# Designing a nanobody against a Burkholderia LprI family protein

The target is a lysozyme inhibitor LprI family protein from Burkholderia gladioli: MKSVRGRALLTFAVFATDFVAGVSEVPAAGFDCRYAKSHVEKLICADTELSRLDSKLKDLFVKVQNETSGHDGETGTLIDPIGDEQRQWRETVRDRCPDASCLRKAYDARIRQVQEKWSEVLR

The starting nanobody, numbered sequentially like the target, is: QVQLVESGGGLVQAGGSLRLSCAASGITLGRYNMAWYRQDPGKQRALVARIAIGGYTFYDDSVKGRFTISRDNAKNTVHLQMNSLKPEDTAVYYCNAEVRSTGAHYWGQGTQVTVSS

The predicted pose of the binder on its target:
């Protein structure tokens, strides 16, 4: 008759030590990276800091757009000043960047610009 | 009842200035997108200047650098400062408030601006 001792080891440390590990998640980009098509979009999705900056810019953009957009009272046409600026910035600045270093500078500058220009809305 | 009442229109010589005022009752102007529109005979009203809830301003290209929209939340008024006036600025000017939640618009009765050569 051989022993029961093999089962006593199952009470180990299972608990307390494991649940702390999963706290930090890398922020995703502000768009769905499964659908990244351009060279620039792929660079953003491959770089943790660029993805974080893109998500930060999206959060600022949505808040400002929600408070400032509207419709023309005569024609019903959309009035979306930050939307127009964001498209122009994306096309003329962001999408002209050849690499991640350029993109980081572009995002830093745009985030600062949005925060300064719409500071009253963002409070 | 919401009311928007314009004032400050009139007759002015070209190169002169006017200051339009829009006083609101029944609403707090700081919670609305506010605008000035103009209407030429036989035409729809056209946007001239807009001040968003956060204070951000937008202008039609024909008036940039000459007109300034501002809001005084303490007095519950919005203004259009019209400088370097031209005969083509002659129109009826309307104050407008946009209700963001519904997309509805309130209109004033309009004030005539006439710029003579």
């Amino acid at each position: 008759m051989k022993s029961v001792r093999g089962r006593a080891l199952l009470t180990f440390a299972v608990f307390a030590t494991d649940f702390v590990a999963g706290v930090s998640e890398v922020p995703a980009a502000g768009f769905d990276c499964r659908y990244a098509k351009s060279h620039v979009e792929k660079l953003i999705c491959a770089d943790t800091e660029l993805s974080r900056l893109d998500s930060k810019l999206k959060d600022l953009f949505v808040k400002v757009q929600n408070e400032t957009s509207g419709h023309d009272g005569e024609t019903g046409t959309l009035i979306d000043p930050i939307g127009d600026e964001q498209r122009q910035w994306r096309e003329t600045v962001r999408d002209r960047c050849p690499d991640a270093s350029c993109l980081r500078k572009a995002y830093d500058a745009r985030i600062r610009q949005v925060q300064e220009k719409w500071s009253e809305v963002l409070r | 009842q919401v009311q928007l009442v314009e004032s400050g229109g009139g007759l002015v010589q070209a190169g002169g200035s006017l200051r339009l005022s829009c006083a609101a009752s029944g609403i707090t102007l700081g919670r609305y997108n506010m605008a000035w529109y103009r209407q030429d005979p036989g035409k729809q009203r056209a946007l001239v200047a807009r001040i968003a809830i956060g204070g951000y301003t937008f202008y039609d290209d024909s008036v940039k650098g000459r007109f300034t929209i501002s809001r005084d939340n303490a007095k519950n008024t919005v203004h259009l400062q019209m400088n370097s006036l031209k005969p083509e600025d002659t129109a009826v000017y309307y104050c407008n408030a946009e209700v963001r939640s519904t997309g509805a618009h309130y209109w004033g009765q309009g004030t005539q601006v006439t710029v003579s050569s």

Every structure and binding outcome described here is a computational prediction, not a measurement.

## Design 1

Two mutations go into the nanobody's CDR2 loop: glycine 54 to leucine and tyrosine 56 to asparagine. Gly54 grazes the target's Glu120 and Val121, while Tyr56 rests against its Lys117 and Trp118. Predicted affinity falls sharply. No reliable binding pose emerges, perhaps because the aromatic ring is gone, though either mutation could be responsible.

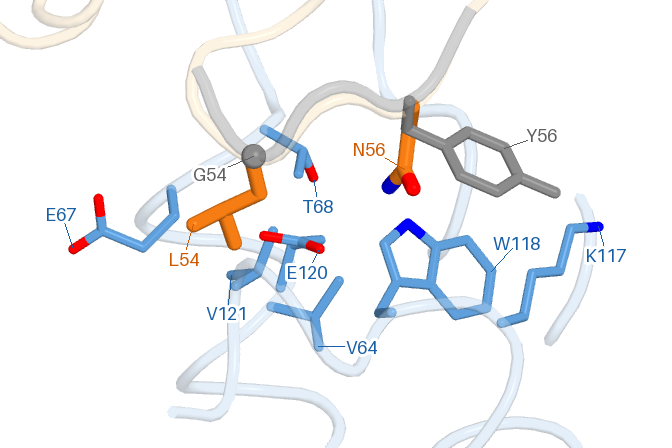
Positions 54 and 56 overlaid on the earlier pose near target Lys117, Trp118 and Val121, with old side chains gray, new ones orange and target residues blue. Here and below, any dashes link polar atoms that lie close in one sampled model; some don't hold up in repeat predictions, and the text doesn't count them.

## Design 2

This design changes phenylalanine 58 to asparagine and, in CDR3, glutamate 98 to lysine and arginine 100 to tyrosine. Phe58 has no lasting contact, but Glu98 and Arg100 hydrogen-bond to the target backbone at His71 and Asn66, respectively. It is expected to be a weaker binder. Its placement is uncertain, and both bonds are plausible casualties.

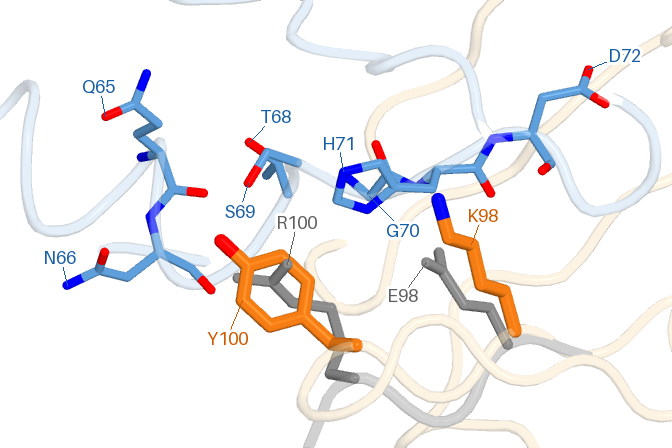
Lys98 and Tyr100 overlaid on the earlier pose near target Asn66, Gly70 and His71.

## Design 3

Next come isoleucine 53 to valine, tyrosine 56 to phenylalanine and phenylalanine 58 to serine. Ile53 brushes the target's Glu67, leaving Tyr56 as the only one in firm contact. The design scores far below the start in the prediction. With no dependable pose the cause is unclear, but keeping a ring at 56 is not enough here.

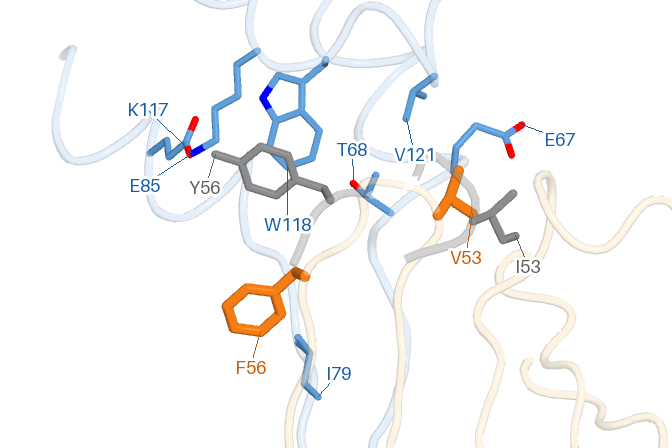
Val53 and Phe56 with target Glu67, Lys117 and Trp118.

## Design 4

A single mutation, tyrosine 56 to aspartate, replaces the ring lying on the target's Lys117 and Trp118. Predicted affinity drops steeply, and the model cannot settle on a pose. A short, charged side chain probably cannot cover this largely nonpolar patch as a broad ring does.

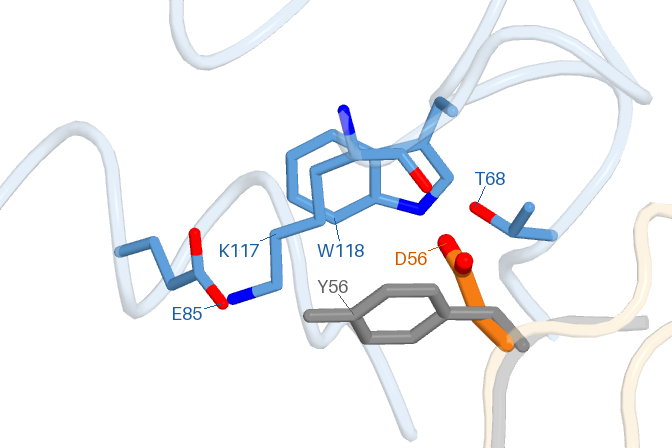
Asp56 overlaid on the earlier pose near target Lys117 and Trp118.

## Design 5

The mutations are arginine 50 to lysine, glycine 54 to serine and phenylalanine 58 to tyrosine. Arg50, the only one firmly engaged, hydrogen-bonds to the backbone of the target's Thr68 and leans on its Ile79. This design comes out far behind in the prediction and has no clear pose. Lysine keeps the charge but lacks arginine's forked hydrogen-bonding tip, which may be part of the reason.

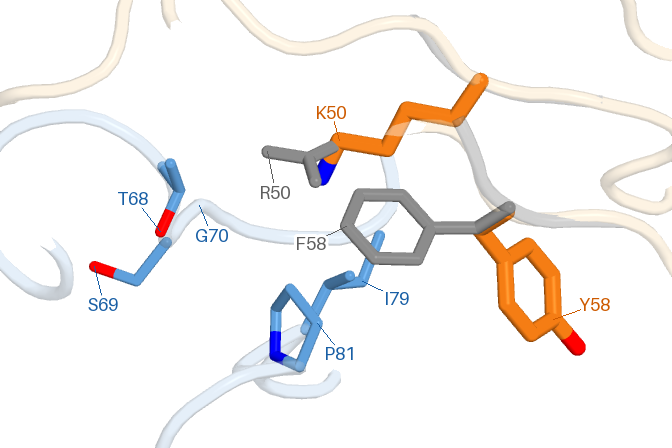
Lys50 and Tyr58 overlaid on the earlier pose near target Thr68 and Ile79.

## Design 6

In CDR1, the mutation is asparagine 33 to tryptophan. Asn33 lightly touches the target from Glu67 through Gly70. A much weaker binder is expected. No convincing complex forms, suggesting there is too little room for a bulky ring.

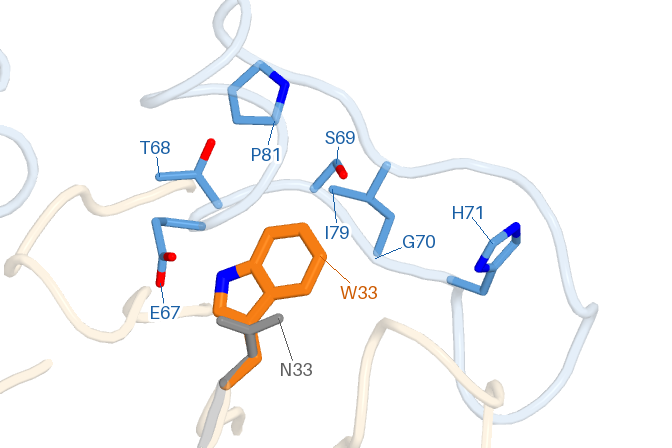
Trp33 overlaid on the earlier pose near target Glu67 through Gly70.

## Design 7

Tyrosine 56 to leucine is paired with phenylalanine 58 to alanine, replacing one ring that meets the target's Lys117 and Trp118 and another with no regular partner. Predicted affinity falls a long way. The pose is unresolved; leucine, though nonpolar, may offer too little flat surface.

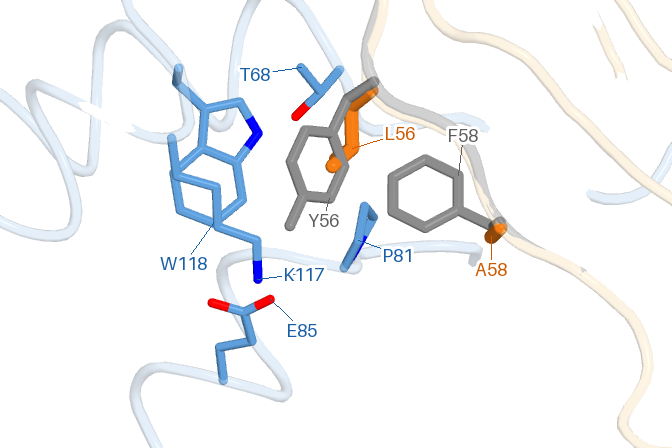
Leu56 and Ala58 overlaid on the earlier pose near target Pro81 and Trp118.

## Design 8

Here the changes are asparagine 33 to aspartate, tyrosine 56 to arginine and phenylalanine 58 to leucine. Asn33 skims the target's Glu67 to Gly70, Tyr56 lies on Lys117 and Trp118, and Phe58 is unengaged. The design scores far below the start in the prediction, without a trustworthy pose. Either new charge could be at fault.

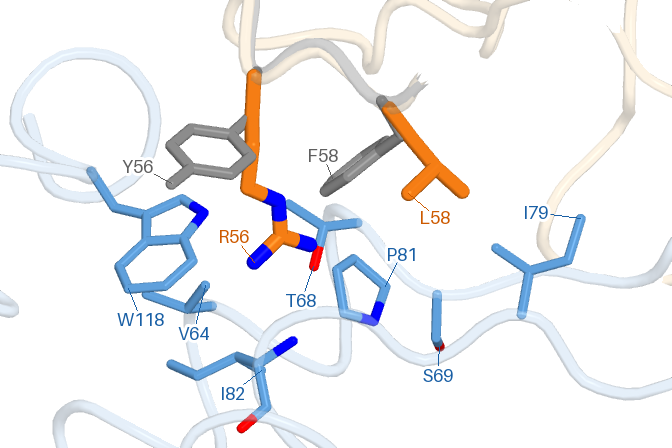
Arg56 and Leu58 overlaid on the earlier pose near target Ile79, Pro81 and Trp118.

## Design 9

CDR3 receives valine 99 to asparagine and histidine 105 to asparagine. Val99 makes no consistent contact, whereas His105 hydrogen-bonds to the backbone of the target's His71 and sits against its Gly73. This is expected to be a far weaker binder. The model finds no firm placement, possibly because His105's contacts go or the loop changes shape.

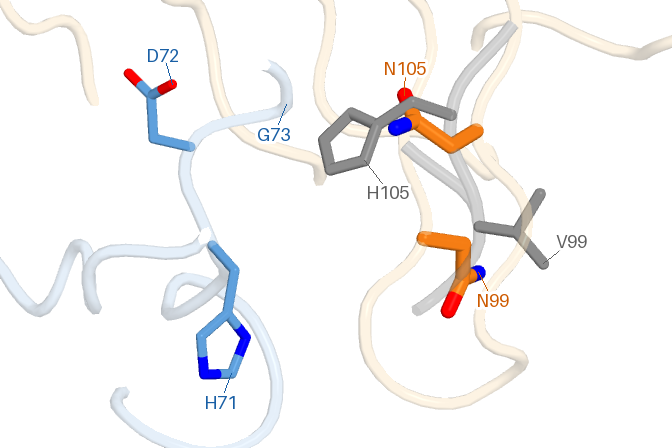
Asn99 and Asn105 overlaid on the earlier pose near target His71 and Gly73.

## Design 10

This design combines arginine 50 to glutamate, tyrosine 56 to lysine and glutamate 98 to arginine. The old residues hold the target at Thr68 and Ile79, Lys117 and Trp118, and Gly70 and His71, respectively. Predicted affinity falls. The pose is uncertain, and reversing two charges likely disrupts their bonds to the target backbone.

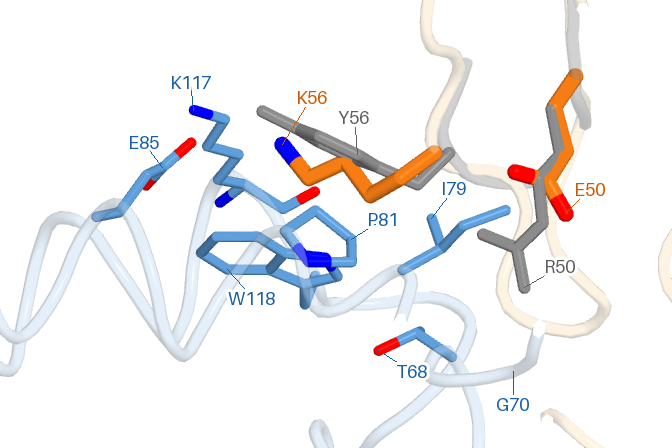
Glu50 and Lys56 overlaid on the earlier pose near target Thr68, Ile79 and Trp118.

## Design 11

Each loop gets one mutation: threonine 28 to isoleucine, glycine 54 to arginine and alanine 104 to glutamate. Only Gly54 reaches the target, just grazing Glu120 and Val121. The design comes out ahead in the prediction, and all three mutations carry forward.

Arg54 lies against the target's Glu67 and hydrogen-bonds to the backbone of its Val121 and Arg123. The nanobody's Tyr56 also picks up target Val121. Since Ile28 and Glu104 make no steady contact, the long, positive arginine is the likeliest contributor, although it is not tested alone.

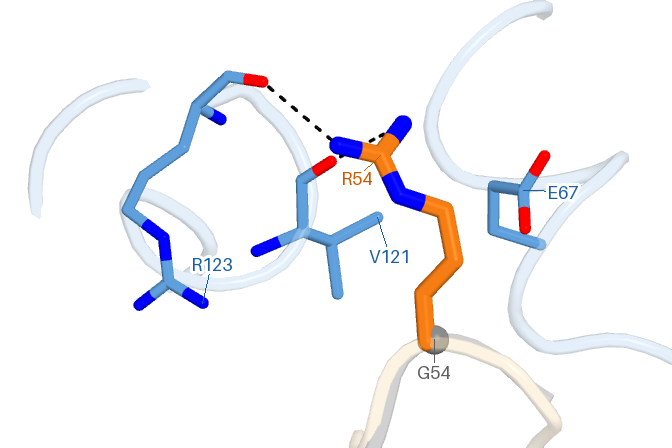
Arg54 with target Glu67, Val121 and Arg123, the old binder overlaid on the new pose.

## Design 12

The mutations are arginine 50 to histidine, arginine 54 to glutamate and tyrosine 56 to histidine. Arg50 now bonds to the target backbone at Thr68 and Ser69, Arg54 spans Glu67, Val121 and Arg123, and Tyr56 covers Thr68, Pro81, Trp118 and Val121. Predicted affinity plunges relative to the best design so far. No reliable pose remains; repulsion between the new glutamate and target Glu67 is one possible cause.

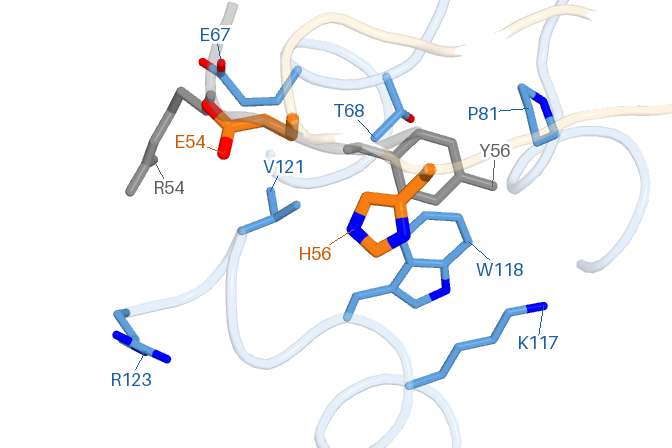
Glu54 and His56 with target Glu67, Trp118 and Val121.

## Design 13

Phenylalanine 58 to leucine alone replaces a ring with no stable target contact. The result is expected to be a stronger binder and becomes the best design so far. Leu58 only brushes the target's Ile79, and the nanobody's Tyr56 loses target Val121, so the contacts do not explain the gain. The same mutation appears in design 8, whose predicted loss therefore probably comes from its other changes.

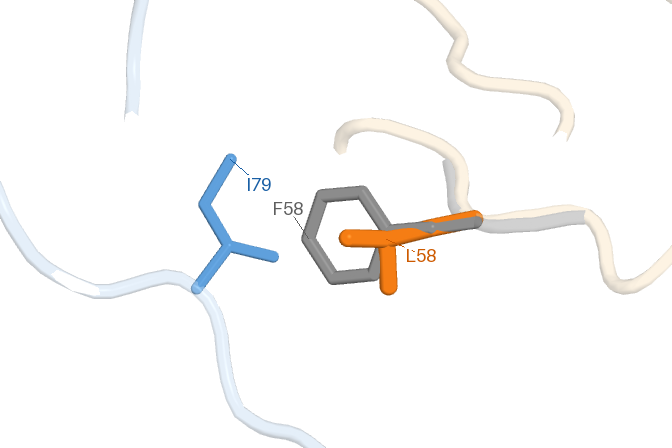
Leu58 with target Ile79.

## Design 14

Arginine 54 to threonine comes with glutamate 98 to aspartate. Arg54 meets the target's Glu67 and bonds to its Val121 and Arg123 backbone, while Glu98 rests on Gly70 and bonds to the His71 backbone. This design scores far below the best design so far in the prediction.

Thr54 still touches target Glu67 and Val121 but forms no hydrogen bonds, and Asp98 hardly reaches Gly70 and His71. Both side chains seem too short, though their effects cannot be separated.

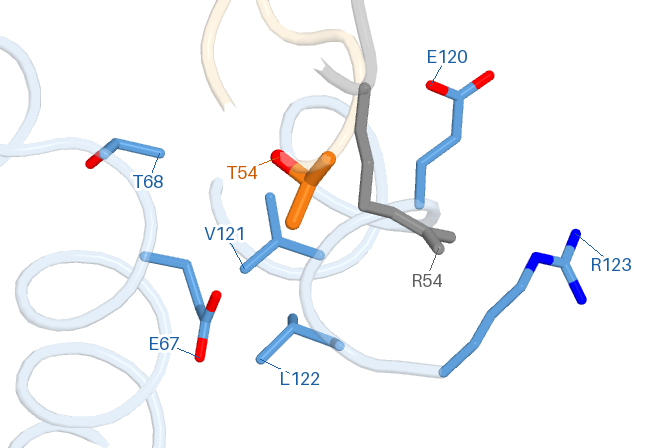
Thr54 with target Glu67, Val121 and Arg123.

## Design 15

This design makes asparagine 33 to serine and tyrosine 56 to tryptophan. Asn33 now just grazes the target's Ser69, and Tyr56 lies on its Thr68, Pro81 and Trp118. Predicted affinity rises, and both mutations are kept.

Ser33 has no steady contact, while Trp56 retains the tyrosine's partners and adds target Glu67 and Val121. The backbones of nanobody Arg54, Gly55 and Trp56 all hydrogen-bond to Glu67, and Ala52 settles against it, though Arg50 lets go of target Ile79. The larger ring probably fills the patch better, but the smaller serine may contribute too.

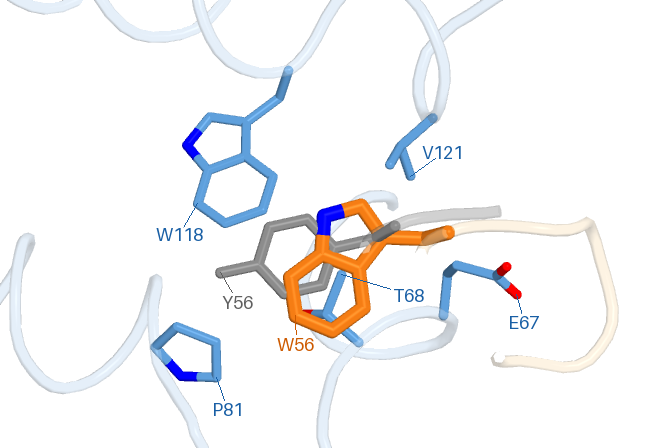
Trp56 with target Glu67, Thr68, Pro81, Trp118 and Val121.

## Design 16

Three neighbors change: arginine 54 to lysine, glycine 55 to alanine and tryptophan 56 to arginine. All bond to the target's Glu67 through their backbones; Arg54 also forms a salt bridge with it and bonds to the Val121 backbone, and Trp56 covers the patch around Trp118. The design lands far behind in the prediction. No dependable pose is found, plausibly because the ring is lost and the turn around Glu67 is disturbed.

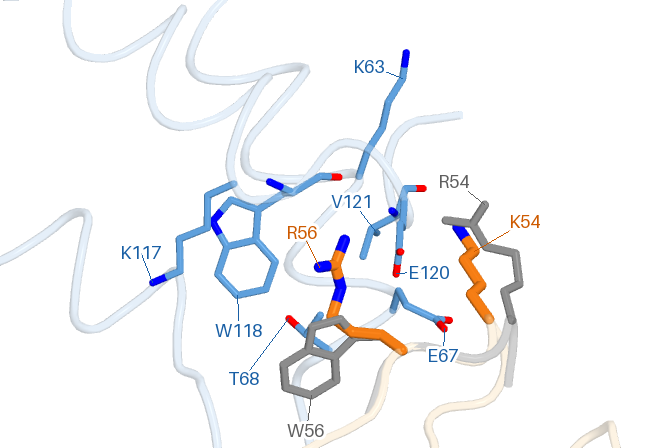
Lys54 and Arg56 overlaid on the earlier pose near target Glu67, Trp118 and Val121.

## What this target wants

Design 15 is the best overall, carrying Ile28, Ser33, Arg54, Trp56, Leu58 and Glu104. It is expected to be a much stronger binder than the start, with moderate confidence in its interface.

Its sequence is: QVQLVESGGGLVQAGGSLRLSCAASGIILGRYSMAWYRQDPGKQRALVARIAIRGWTLYDDSVKGRFTISRDNAKNTVHLQMNSLKPEDTAVYYCNAEVRSTGEHYWGQGTQVTVSS

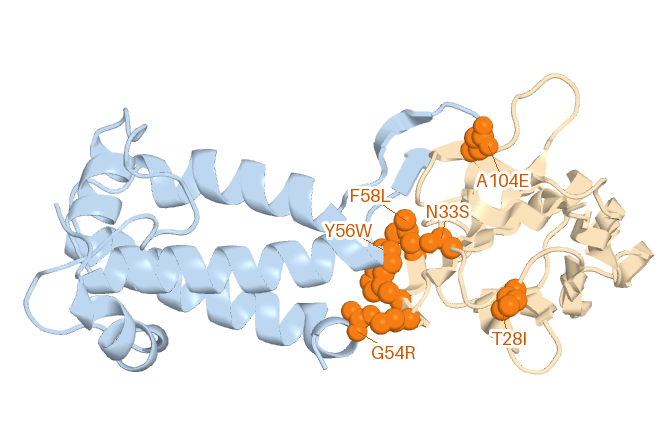
The final complex, with the target pale blue, the nanobody pale orange and side chains that differ from the start as orange spheres.

The predictions favor a CDR2 that wraps around the target's Glu67. That means a long, positive arginine at 54, glycine retained at 55, and a large aromatic at 56 to cover target Thr68, Pro81, Trp118 and Val121. Leucine is preferred to phenylalanine at 58, and position 33 appears to suit a small residue.

They also favor keeping the side chains that bond to the target backbone: Arg50 to Thr68 and Ser69, Glu98 and His105 to His71, and Arg100 to Asn66. These were only changed in combination, so their individual importance is uncertain. The framework's Tyr37, Gln44, Arg45 and Trp107, never mutated, hold the target's Asp72 to Glu74, with Arg45 forming a salt bridge to Glu74.

The clearest things to avoid are aspartate at 56 and tryptophan at 33, each predicted to be very costly alone. Designs that shorten the backbone-binding side chains or reverse their charges also fare poorly in the predictions.